# Substitutions in a nanobody modelled against an FHA domain-containing protein

The starting design was a 119-residue nanobody (VHH), modelled against an FHA domain-containing protein from an endosymbiont of Galathealinum brachiosum. All structures and binding effects described here came from computation, and none was measured.

Target sequence: MIKVSGSSMARIIQSENGQLTRQYFLKENHVSIGRSTTNLIQLDDTVISSNHAEIFIERDHHGNDIYFLMDLNSKNGSFINKDKVSCKQLKHKDRIRFGHQTFTFIDDKEYLKQNNNEKISQ

Starting binder sequence: QVQLVESGGGLVQAGGSLRLSCAASGSISSLNYRGWYRQAPGKQRELVATIYSSGSTRYADSVKGRFTISRDNAKNTVYLQMNSLKPEDTAVYYCRHINFYPGGSEDYWGQGTQVTVSS

Co-folded model of the target and the binder:
Amino acid sequence: MIKVSGSSMARIIQSENGQLTRQYFLKENHVSIGRSTTNLIQLDDTVISSNHAEIFIERDHHGNDIYFLMDLNSKNGSFINKDKVSCKQLKHKDRIRFGHQTFTFIDDKEYLKQNNNEKISQ
Amino acid sequence: QVQLVESGGGLVQAGGSLRLSCAASGSISSLNYRGWYRQAPGKQRELVATIYSSGSTRYADSVKGRFTISRDNAKNTVYLQMNSLKPEDTAVYYCRHINFYPGGSEDYWGQGTQVTVSS
């Protein structure tokens, strides 16, 4: 297949008062996160390291995209669902924190599956 | 269970070159991450260079164009070729290895190798 499909549709989001305020699509195989302007996701927060973390995509045995969050030995750590992590696979709706910034990981394929199941089963 | 052995550090004059090696042994997953980090006296350990199982690489801005990371999968070894060395490159260099599995990961660090660049 010569086309890279939209099957890599995942993002991290922030919401305030129930409204989406920030959204970052995870289109690159390696998405750098940190205070430095050279990061794909630049976060202007003094407690975030210049090179803080990276989200990257690998493929499992079945060809499905799987996403990992890796801390780049940051000063204050990276967190998933309140647990400090060095490297961990991201799952749909995981809460991610860097310094004072909190995001939710959205896997759009899993989001669609869950919404369809809720309509059918409920 | 992965063991990492760094080698190739030493004393070198500014402008010189060194090649670091990090040999991994034990249970190496097919999906893995290898990287080099460094820690100068009084400073935090910082990223230097990364290589993924896909072959993709990334470099810290301070070393881009001077350092090259590469890997030999048959030997489970990654290399860091360091050219045009500067006194500010003086640090203990650490190899990092991460095995990835569905639902999990294992993170390993080497013991480090000293690089000293004299002016």
């Amino acid at each position: 297949m010569i086309k890279v499909s939209g099957s890599s549709m995942a993002r991290i989001i922030q919401s305030e008062n129930g409204q989406l305020t920030r959204q970052y699509f995870l289109k690159e195989n390696h998405v750098s996160i940190g205070r430095s302007t050279t990061n794909l996701i630049q976060l202007d927060d003094t407690v975030i390291s210049s090179n803080h973390a990276e989200i990257f995509i690998e493929r499992d045995h079945h060809g499905n995209d799987i996403y990992f969050l890796m801390d780049l030995n940051s000063k204050n750590g990276s967190f998933i669902n309140k647990d400090k992590v060095s490297c961990k696979q991201l799952k749909h709706k995981d809460r991610i924190r860097f310094g004072h910034q909190t995001f939710t990981f959205i896997d759009d394929k899993e989001y669609l599956k869950q919404n369809n199941n809720e309509k059918i089963s409920q | 269970q992965v063991q990492l052995v760094e080698s190739g550090g030493g004393l070198v004059q500014a402008g010189g070159s060194l090649r670091l090696s990090c040999a991994a042994s034990g249970s190496i997953s097919s999906l893995n991450y290898r990287g080099w980090y460094r820690q100068a006296p009084g400073k935090q350990r910082e990223l230097v260079a990364t290589i993924y199982s896909s072959g993709s690489t990334r470099y810290a801005d301070s070393v881009k164009g001077r350092f090259t990371i590469s890997r030999d999968n048959a030997k489970n070894t990654v290399y860091l070729q360091m050219n045009s060395l500067k006194p500010e490159d003086t640090a203990v260099y650490y190899c990092r290895h991460i095995n990835f599995y569905p639902g999990g990961s294992e993170d390993y660090w080497g013991q480090g190798t000293q690089v000293t660049v004299s002016s």

Residues are numbered sequentially along each chain, without an antibody numbering scheme.

The binder lay across several target strands and their adjoining loops. Its CDR3 residues I98 and F100, with Y33 of CDR1, covered a nonpolar patch formed by target F56, F68, M70 and C87. Nearby, binder R96 and S105 hydrogen-bonded to the target backbone, and binder D107 to target S86. CDR2 faced a more polar area, where binder Y52, S56 and R58 engaged target H30, N51 and E54. Binder L31 rested against target E58, and framework residues reached target T38, L72, N73 and K75.

Each mutant was made from the best design available at that point, called the template, and was compared with it. The starting design was the first template.

## 1. Y101->F

Carrying Y101->F, the nanobody was predicted to bind about as well as the template. Binder Y101, in CDR3, had only grazed target F68 and Q89, and the phenylalanine made no persistent contact. The lost hydroxyl apparently contributed little at this edge of the interface. The template was unchanged.

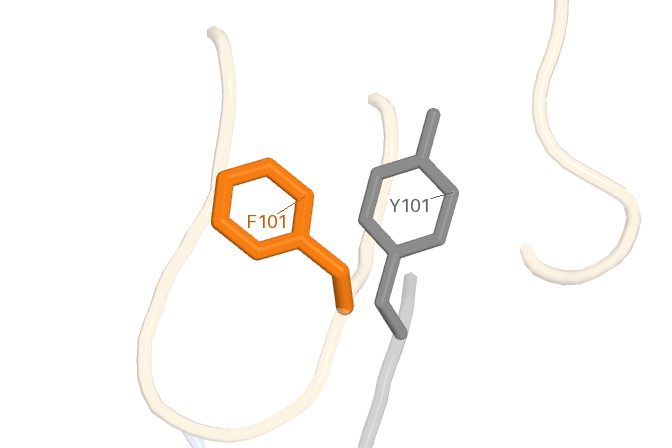
Binder Y101->F, with no target residue near enough to draw; in the close-ups, the old side chain is gray, the new one orange and target residues blue. These views use one predicted model apiece and draw its polar contacts as dashes; the text follows the consensus of the predictions, so the two can differ.

## 2. S54->V + F100->P

Against the target, the S54->V + F100->P mutant performed on a par with the template in the predictions. In CDR2, position 54 exchanged a glancing contact with target H30 for one with target E58. In CDR3, F100 had lain against target F56, F68 and C87, whereas proline reached only F68.

Binder Y33 picked up target F56 and C87 and hydrogen-bonded to target E58. This may have offset both the smaller side chain at position 100 and the loss of binder G103's backbone hydrogen bond to target Q89. Neither substitution was kept.

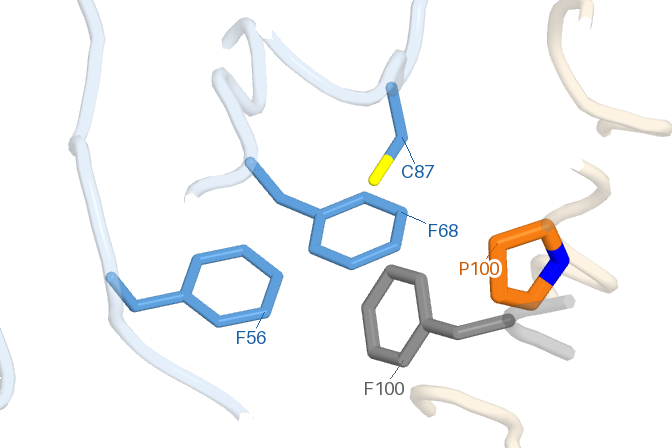
Binder F100->P beside target F56, F68 and C87.

## 3. L31->I + S56->Y

With L31->I + S56->Y, modelled binding was tighter than the template's. Isoleucine at CDR1 position 31 met target E58, as leucine had. At CDR2 position 56, tyrosine gave up the serine's hydrogen bond to target H30 but stayed against that residue. Binder Y52 also came to rest on target E54, and binder R58 on target S32, while binder D107 fitted less closely against target S86.

An aromatic ring offers a histidine more surface than serine does, which could explain the gain, although the two substitutions were not separated. Both were carried into the new template.

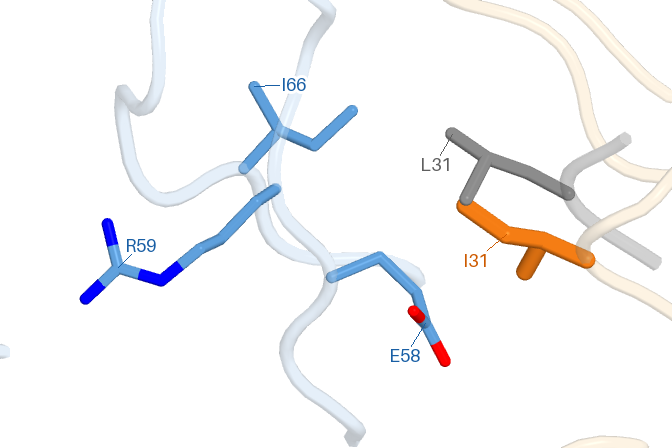
Binder L31->I with target E58, R59 and I66.

## 4. Y33->R

Y33->R produced a large predicted impairment. Binder Y33 had lain against target M70, and with arginine in its place the complex could not be modelled reliably. No new contacts could therefore be assigned. A flexible, charged side chain was probably a poor substitute for a flat ring beside the nonpolar methionine. The template retained Y33.

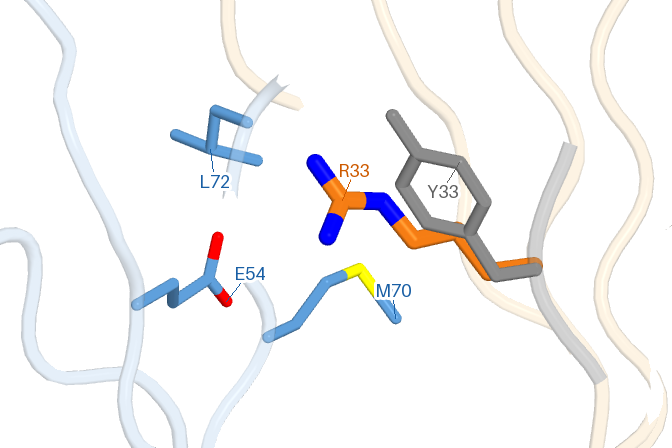
Binder Y33->R near target E54, M70 and L72.

## 5. Y33->F + R96->Y

Carrying Y33->F + R96->Y, the nanobody was probably a weaker binder than the template. F33 did not maintain the tyrosine's contact with target M70. In CDR3, Y96 lost the arginine's hydrogen bond to the backbone of target D71 and only brushed target C87.

The binder shifted as a whole. Its framework residues Y37, Q44 and R45 lost contacts with target N73 and K75, while its L47 moved onto target M70 and N73. Arginine donates hydrogen bonds well to backbone carbonyls, so its removal may have released an anchor, but the missing hydroxyl at position 33 could also have mattered. The mutant was set aside.

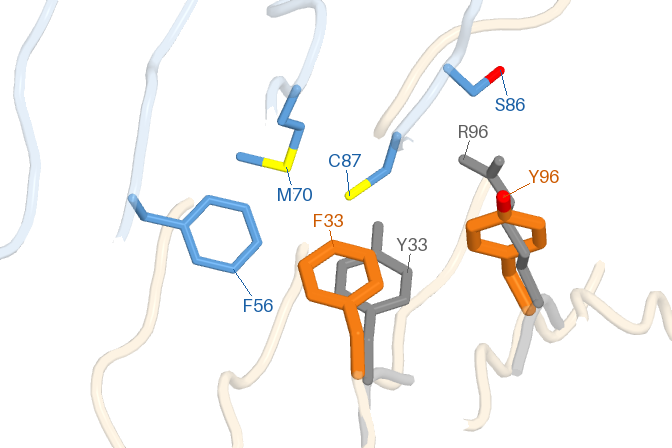
Binder R96->Y and Y33->F with target F56, M70, S86 and C87, the old binder laid onto the new pose.

## 6. I31->A + Y52->R

Against the target, the I31->A + Y52->R form was computed to perform far worse than the template. A31 still touched target E58. Binder Y52, in CDR2, had spanned target H30, E54, F56 and M70 and hydrogen-bonded to E54. Arginine kept only H30 from that group, hydrogen-bonding to it, and added a salt bridge to target E58.

The new ion pair apparently did not repay the loss of the ring's broad contact, though the smaller residue at position 31 may have shared the cost. Neither substitution was adopted.

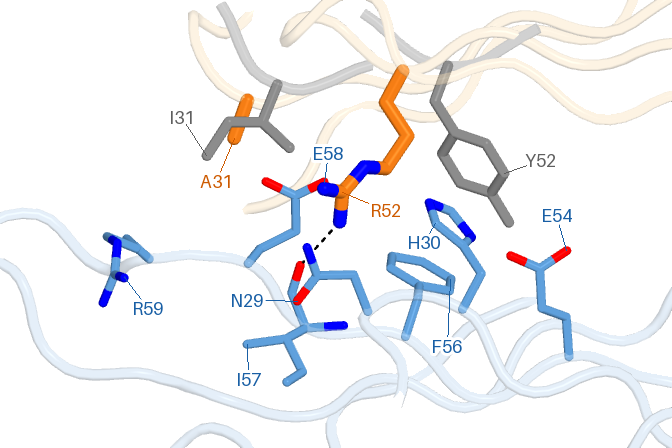
Binder Y52->R and I31->A amid target residues including H30, E54, F56 and E58.

## 7. S105->L

With S105->L, predicted binding was much weaker than the template's. Binder S105, in CDR3, had sat against target C87 and hydrogen-bonded to its backbone. The leucine mutant gave no trustworthy binding arrangement. Leucine has no hydroxyl and needs more room, so either the lost bond or crowding could account for the result. Serine was retained.

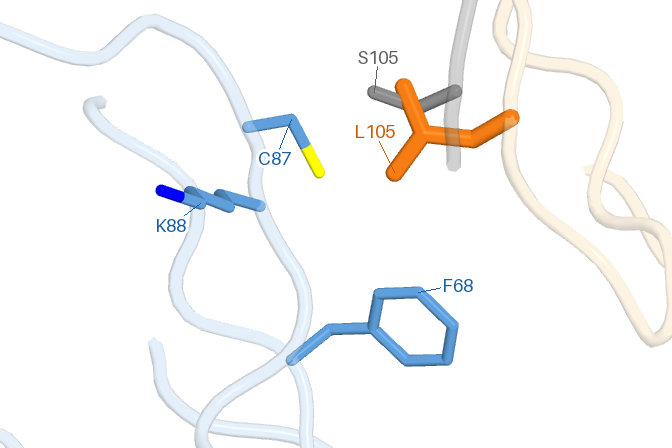
Binder S105->L near target F68, C87 and K88.

## 8. I98->R

For I98->R, the prediction was a severe impairment. Binder I98 had contacted target M70 and C87, and the arginine mutant could not be placed on the target with confidence. Burying a charge against these sulfur-containing, largely nonpolar side chains would probably be costly, as would accommodating the extra length. The template stayed as it was.

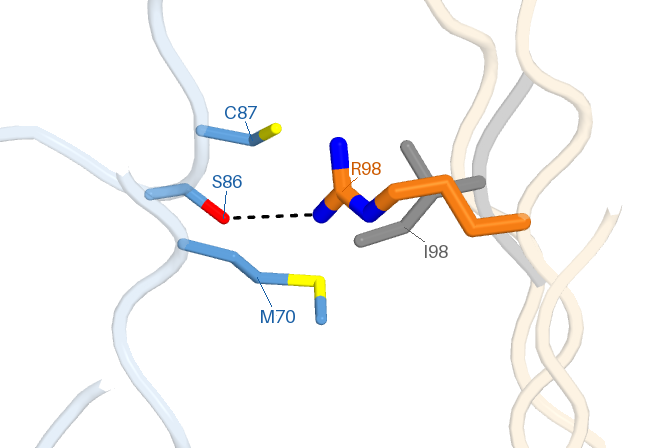
Binder I98->R near target M70, S86 and C87.

## 9. I98->V + G104->S

Carrying I98->V + G104->S, the nanobody was probably a stronger binder than the template. Valine preserved the contacts with target M70 and C87, and S104, like the glycine before it, only skimmed target F68. Target M70 gained contact with binder F100 and lost it with binder Y52.

The shorter nonpolar side chain may have let CDR3 settle differently on the patch, or the serine may have restrained the loop. These modest contact changes did not distinguish the two explanations. The double mutant became the template.

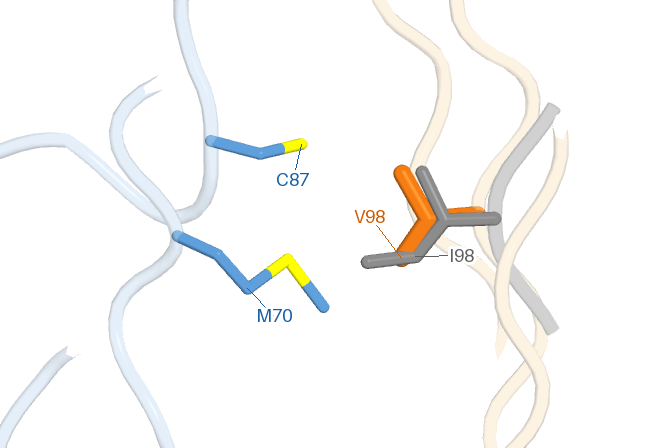
Binder I98->V against target M70 and C87.

## 10. Y101->G

Against the target, the Y101->G form was expected to match the template. Faint contacts with target F68 and Q89 dwindled to a faint contact with F68 alone, and binder D107 regained its close fit against target S86. Together with the phenylalanine mutant, this suggested that the side chain at position 101 contributed little. Y101 remained in the template.

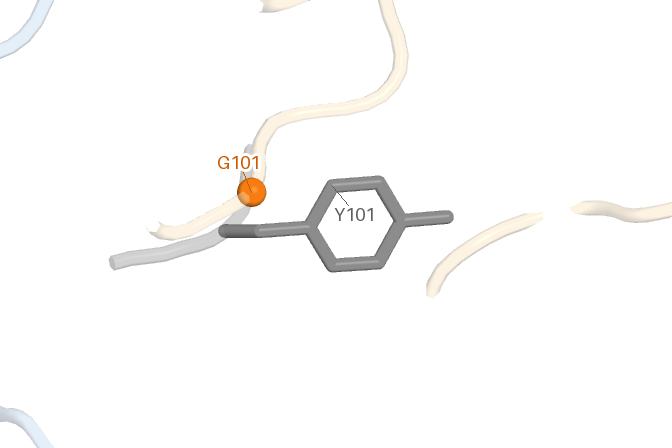
Binder Y101->G, with no target residue close enough to be drawn.

## 11. D107->N

With D107->N, modelled binding was much the same as the template's. The CDR3 aspartate had hydrogen-bonded to target S86, which asparagine scarcely reached. Binder Y52 meanwhile recovered its contact with target M70. Either the hydrogen bond was worth little, as is common where water competes, or the recovered contact balanced its loss. The substitution was not carried forward.

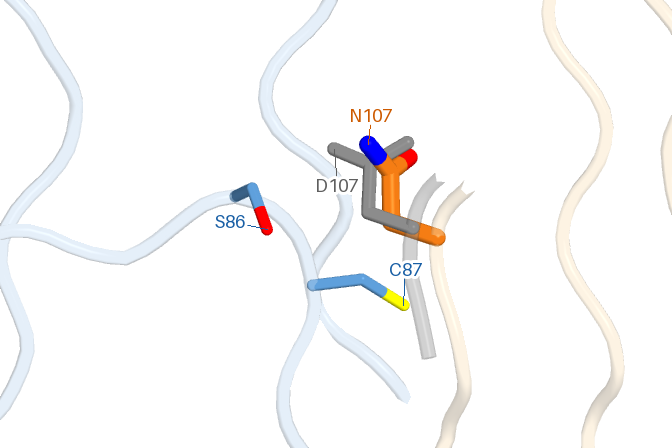
Binder D107->N beside target S86 and C87.

## 12. Y33->L + Y52->V

Y33->L + Y52->V gave a large computed loss of binding. Position 33 moved from target M70 to target C87. V52 touched target F56 and E58 but lost the tyrosine's contacts with target H30 and E54, including the hydrogen bond.

The binder again changed position, with its I31 reaching target D60 and F68 and its Y37 leaving target L72 and N73. Nonpolar character alone appeared insufficient to replace the two tyrosines, although their separate contributions were not resolved. Both tyrosines were kept.

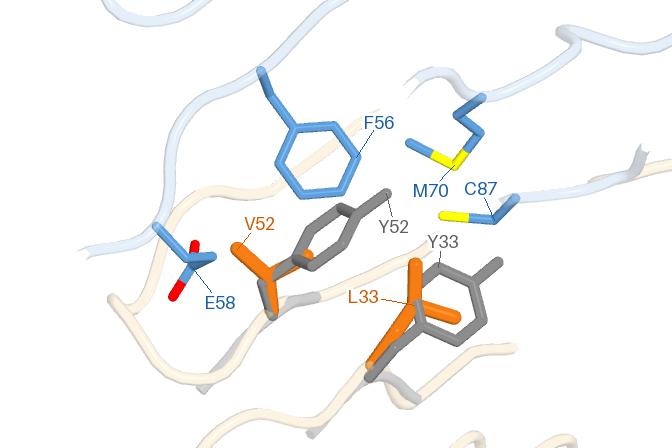
Binder Y52->V and Y33->L with target F56, E58, M70 and C87, the old binder laid onto the new pose.

## 13. Y56->S + V98->I

Carrying Y56->S + V98->I, which restored two starting residues, the nanobody was predicted to bind far more weakly than the template. In this template, binder Y56 both leaned on target H30 and hydrogen-bonded to target E54. Serine offered only a hydrogen bond to H30. I98 touched target M70 and C87 as valine had, but binder F100 lost target M70, and binder L47 lost target N51.

The result supported Y56 and V98 as a pair without showing which mattered more, and both stayed in the template.

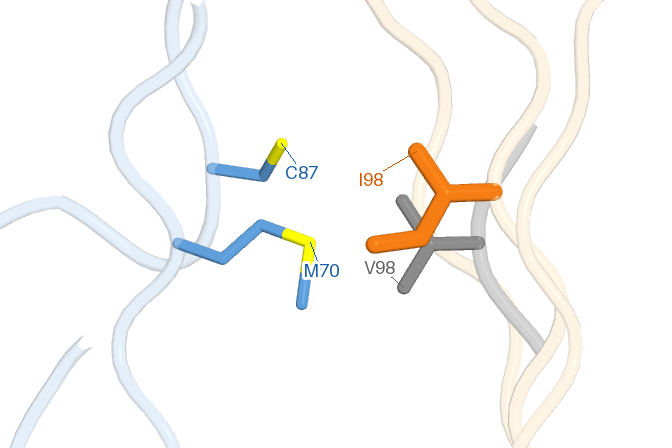
Binder V98->I against target M70 and C87.

## 14. S54->Y + R96->A

Against the target, the S54->Y + R96->A mutant fared far worse than the template in the calculations. In the template, binder S54 hydrogen-bonded to target H30 and binder R96 to the backbone of target D71. No dependable model of the mutant complex emerged.

Alanine could not supply the arginine's bond, and the result was consistent with the earlier loss when R96 was replaced. Both cases included a second substitution, however, and here a bulky tyrosine may also have crowded CDR2. The mutant was discarded.

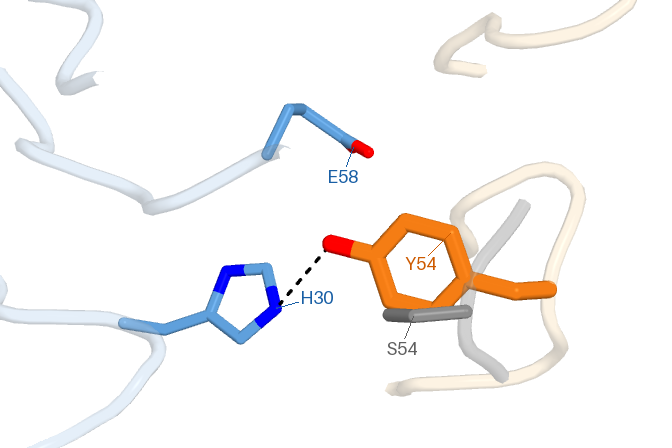
Binder S54->Y near target H30 and E58.

## 15. S54->A + R58->Y

With S54->A + R58->Y, predicted binding was much looser than the template's. Alanine lost the hydrogen bond to target H30 and lay only marginally against target E58. Binder R58, also in CDR2, had contacted target S32 and hydrogen-bonded to target N39 and N51. Tyrosine kept S32 and N51 and touched target E54, but lost N39.

Arginine's branched, positively charged tip probably suited the asparagines and nearby glutamate better than a hydroxyl did. Valine at position 54 had been tolerated in an earlier pairing, which cast some suspicion on R58->Y without isolating it. The template was retained.

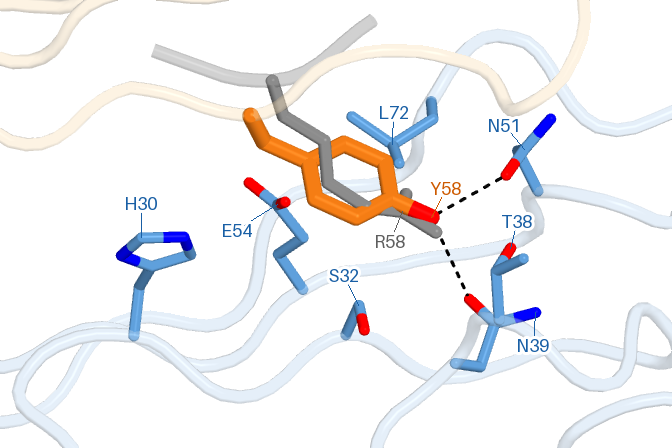
Binder R58->Y among target residues including S32, N39, N51 and E54.

## 16. F100->I

F100->I was a probable improvement on the template. Isoleucine kept the phenylalanine's contacts with target F56, F68 and C87, though not with M70. Binder Y33 gained target L72, and binder D107 fitted more closely against target S86. Binder V98 lost target C87, and the backbone hydrogen bonds from binder R45 to target N73 and from binder G103 to target Q89 disappeared.

A compact, branched side chain may have fitted the patch more comfortably than the ring, but the mixed contact changes did not clearly explain the gain. This mutant became the template.

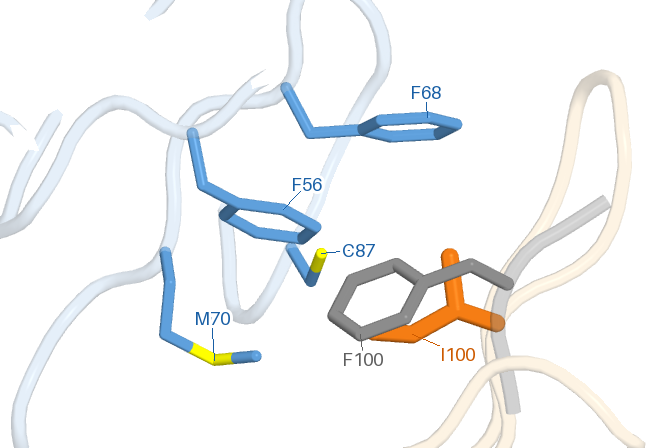
Binder F100->I against target F56, F68, M70 and C87.

## 17. Y52->W + R58->K

Carrying Y52->W + R58->K, the nanobody was probably a much weaker binder than the template. Tryptophan still met target H30 and E54 but lost target F56 and the hydrogen bond to E54. Lysine retained target S32 and the hydrogen bond to target N51, but not the bond to target N39.

New hydrogen bonds from binder R96 to target S86 and from the binder G103 backbone to target Q89 did not compensate. Aromaticity and charge were both conserved, so side-chain shape and donor placement seemed to matter at one or both positions. Neither substitution was kept.

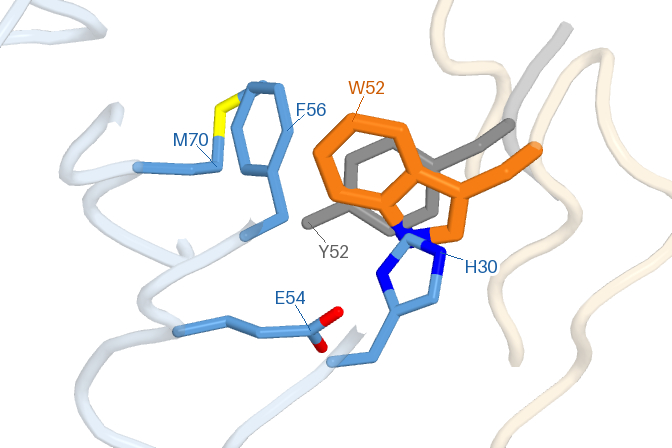
Binder Y52->W beside target H30, E54, F56 and M70.

## 18. Y52->G

Against the target, the Y52->G form was modelled as far worse than the template. Glycine made no lasting contact where tyrosine had covered target H30, E54 and F56 and hydrogen-bonded to E54. Binder V98 also lost target M70, while binder R58 gained target L72 and binder R96 bonded to target S86.

This single substitution showed directly that the predicted interface depended on Y52, probably because its ring and hydroxyl linked the nonpolar patch to the polar area. The template was unchanged.

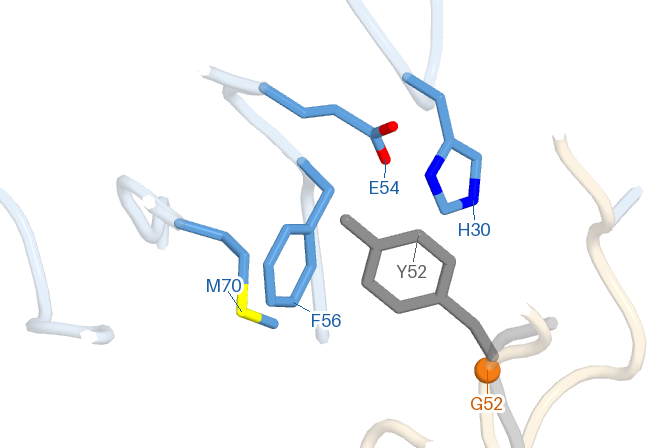
Binder Y52->G beside target H30, E54, F56 and M70.

## The resulting design and the target's preferences

The best design was the mutant from section 16, which carried L31->I + S56->Y + I98->V + F100->I + G104->S relative to the start. It was predicted to bind far better than the starting design, and its interface was modelled with confidence.

Final binder sequence: QVQLVESGGGLVQAGGSLRLSCAASGSISSINYRGWYRQAPGKQRELVATIYSSGYTRYADSVKGRFTISRDNAKNTVYLQMNSLKPEDTAVYYCRHVNIYPGSSEDYWGQGTQVTVSS

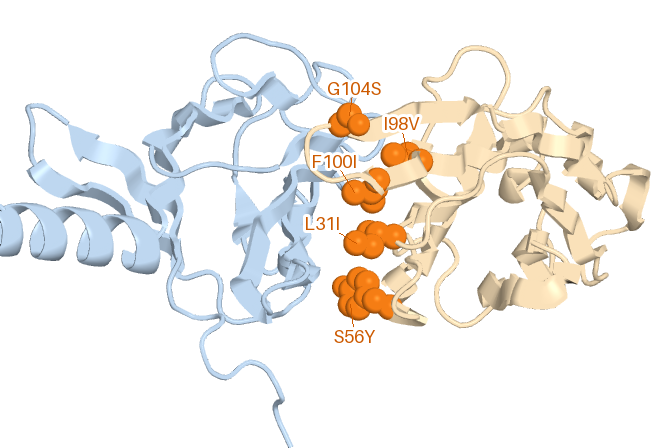
The whole final complex, with the target in pale blue, the binder in pale orange and the side chains that differ from the start as orange spheres.

The predictions favored covering target F56, F68, M70 and C87 with compact nonpolar side chains at binder positions 98 and 100, supported by Y33. Isoleucine outperformed phenylalanine at position 100, while valine at position 98 was favored only in combination with other substitutions. Arginine at position 33 or 98 was strongly disfavored.

Around target H30 and E54, the predictions favored tyrosines that supplied both a flat surface and a hydrogen bond. The evidence was strongest for binder Y52, where every replacement accompanied a large predicted loss, and less direct for binder Y56. Binder S105, small and polar against the backbone of target C87, was best left unenlarged. Binder R58, reaching target N39 and N51, and binder R96, reaching the backbone of target D71, also appeared worth preserving, although neither was changed alone.

Binder position 101 tolerated very different side chains, and position 107 tolerated loss of its charge, with no predicted gain in either case. Overall, the predictions favored a close nonpolar fit bordered by well-placed hydrogen bonds, and argued against charge on the nonpolar patch, bulk at position 105 and loss of the tyrosine at position 52.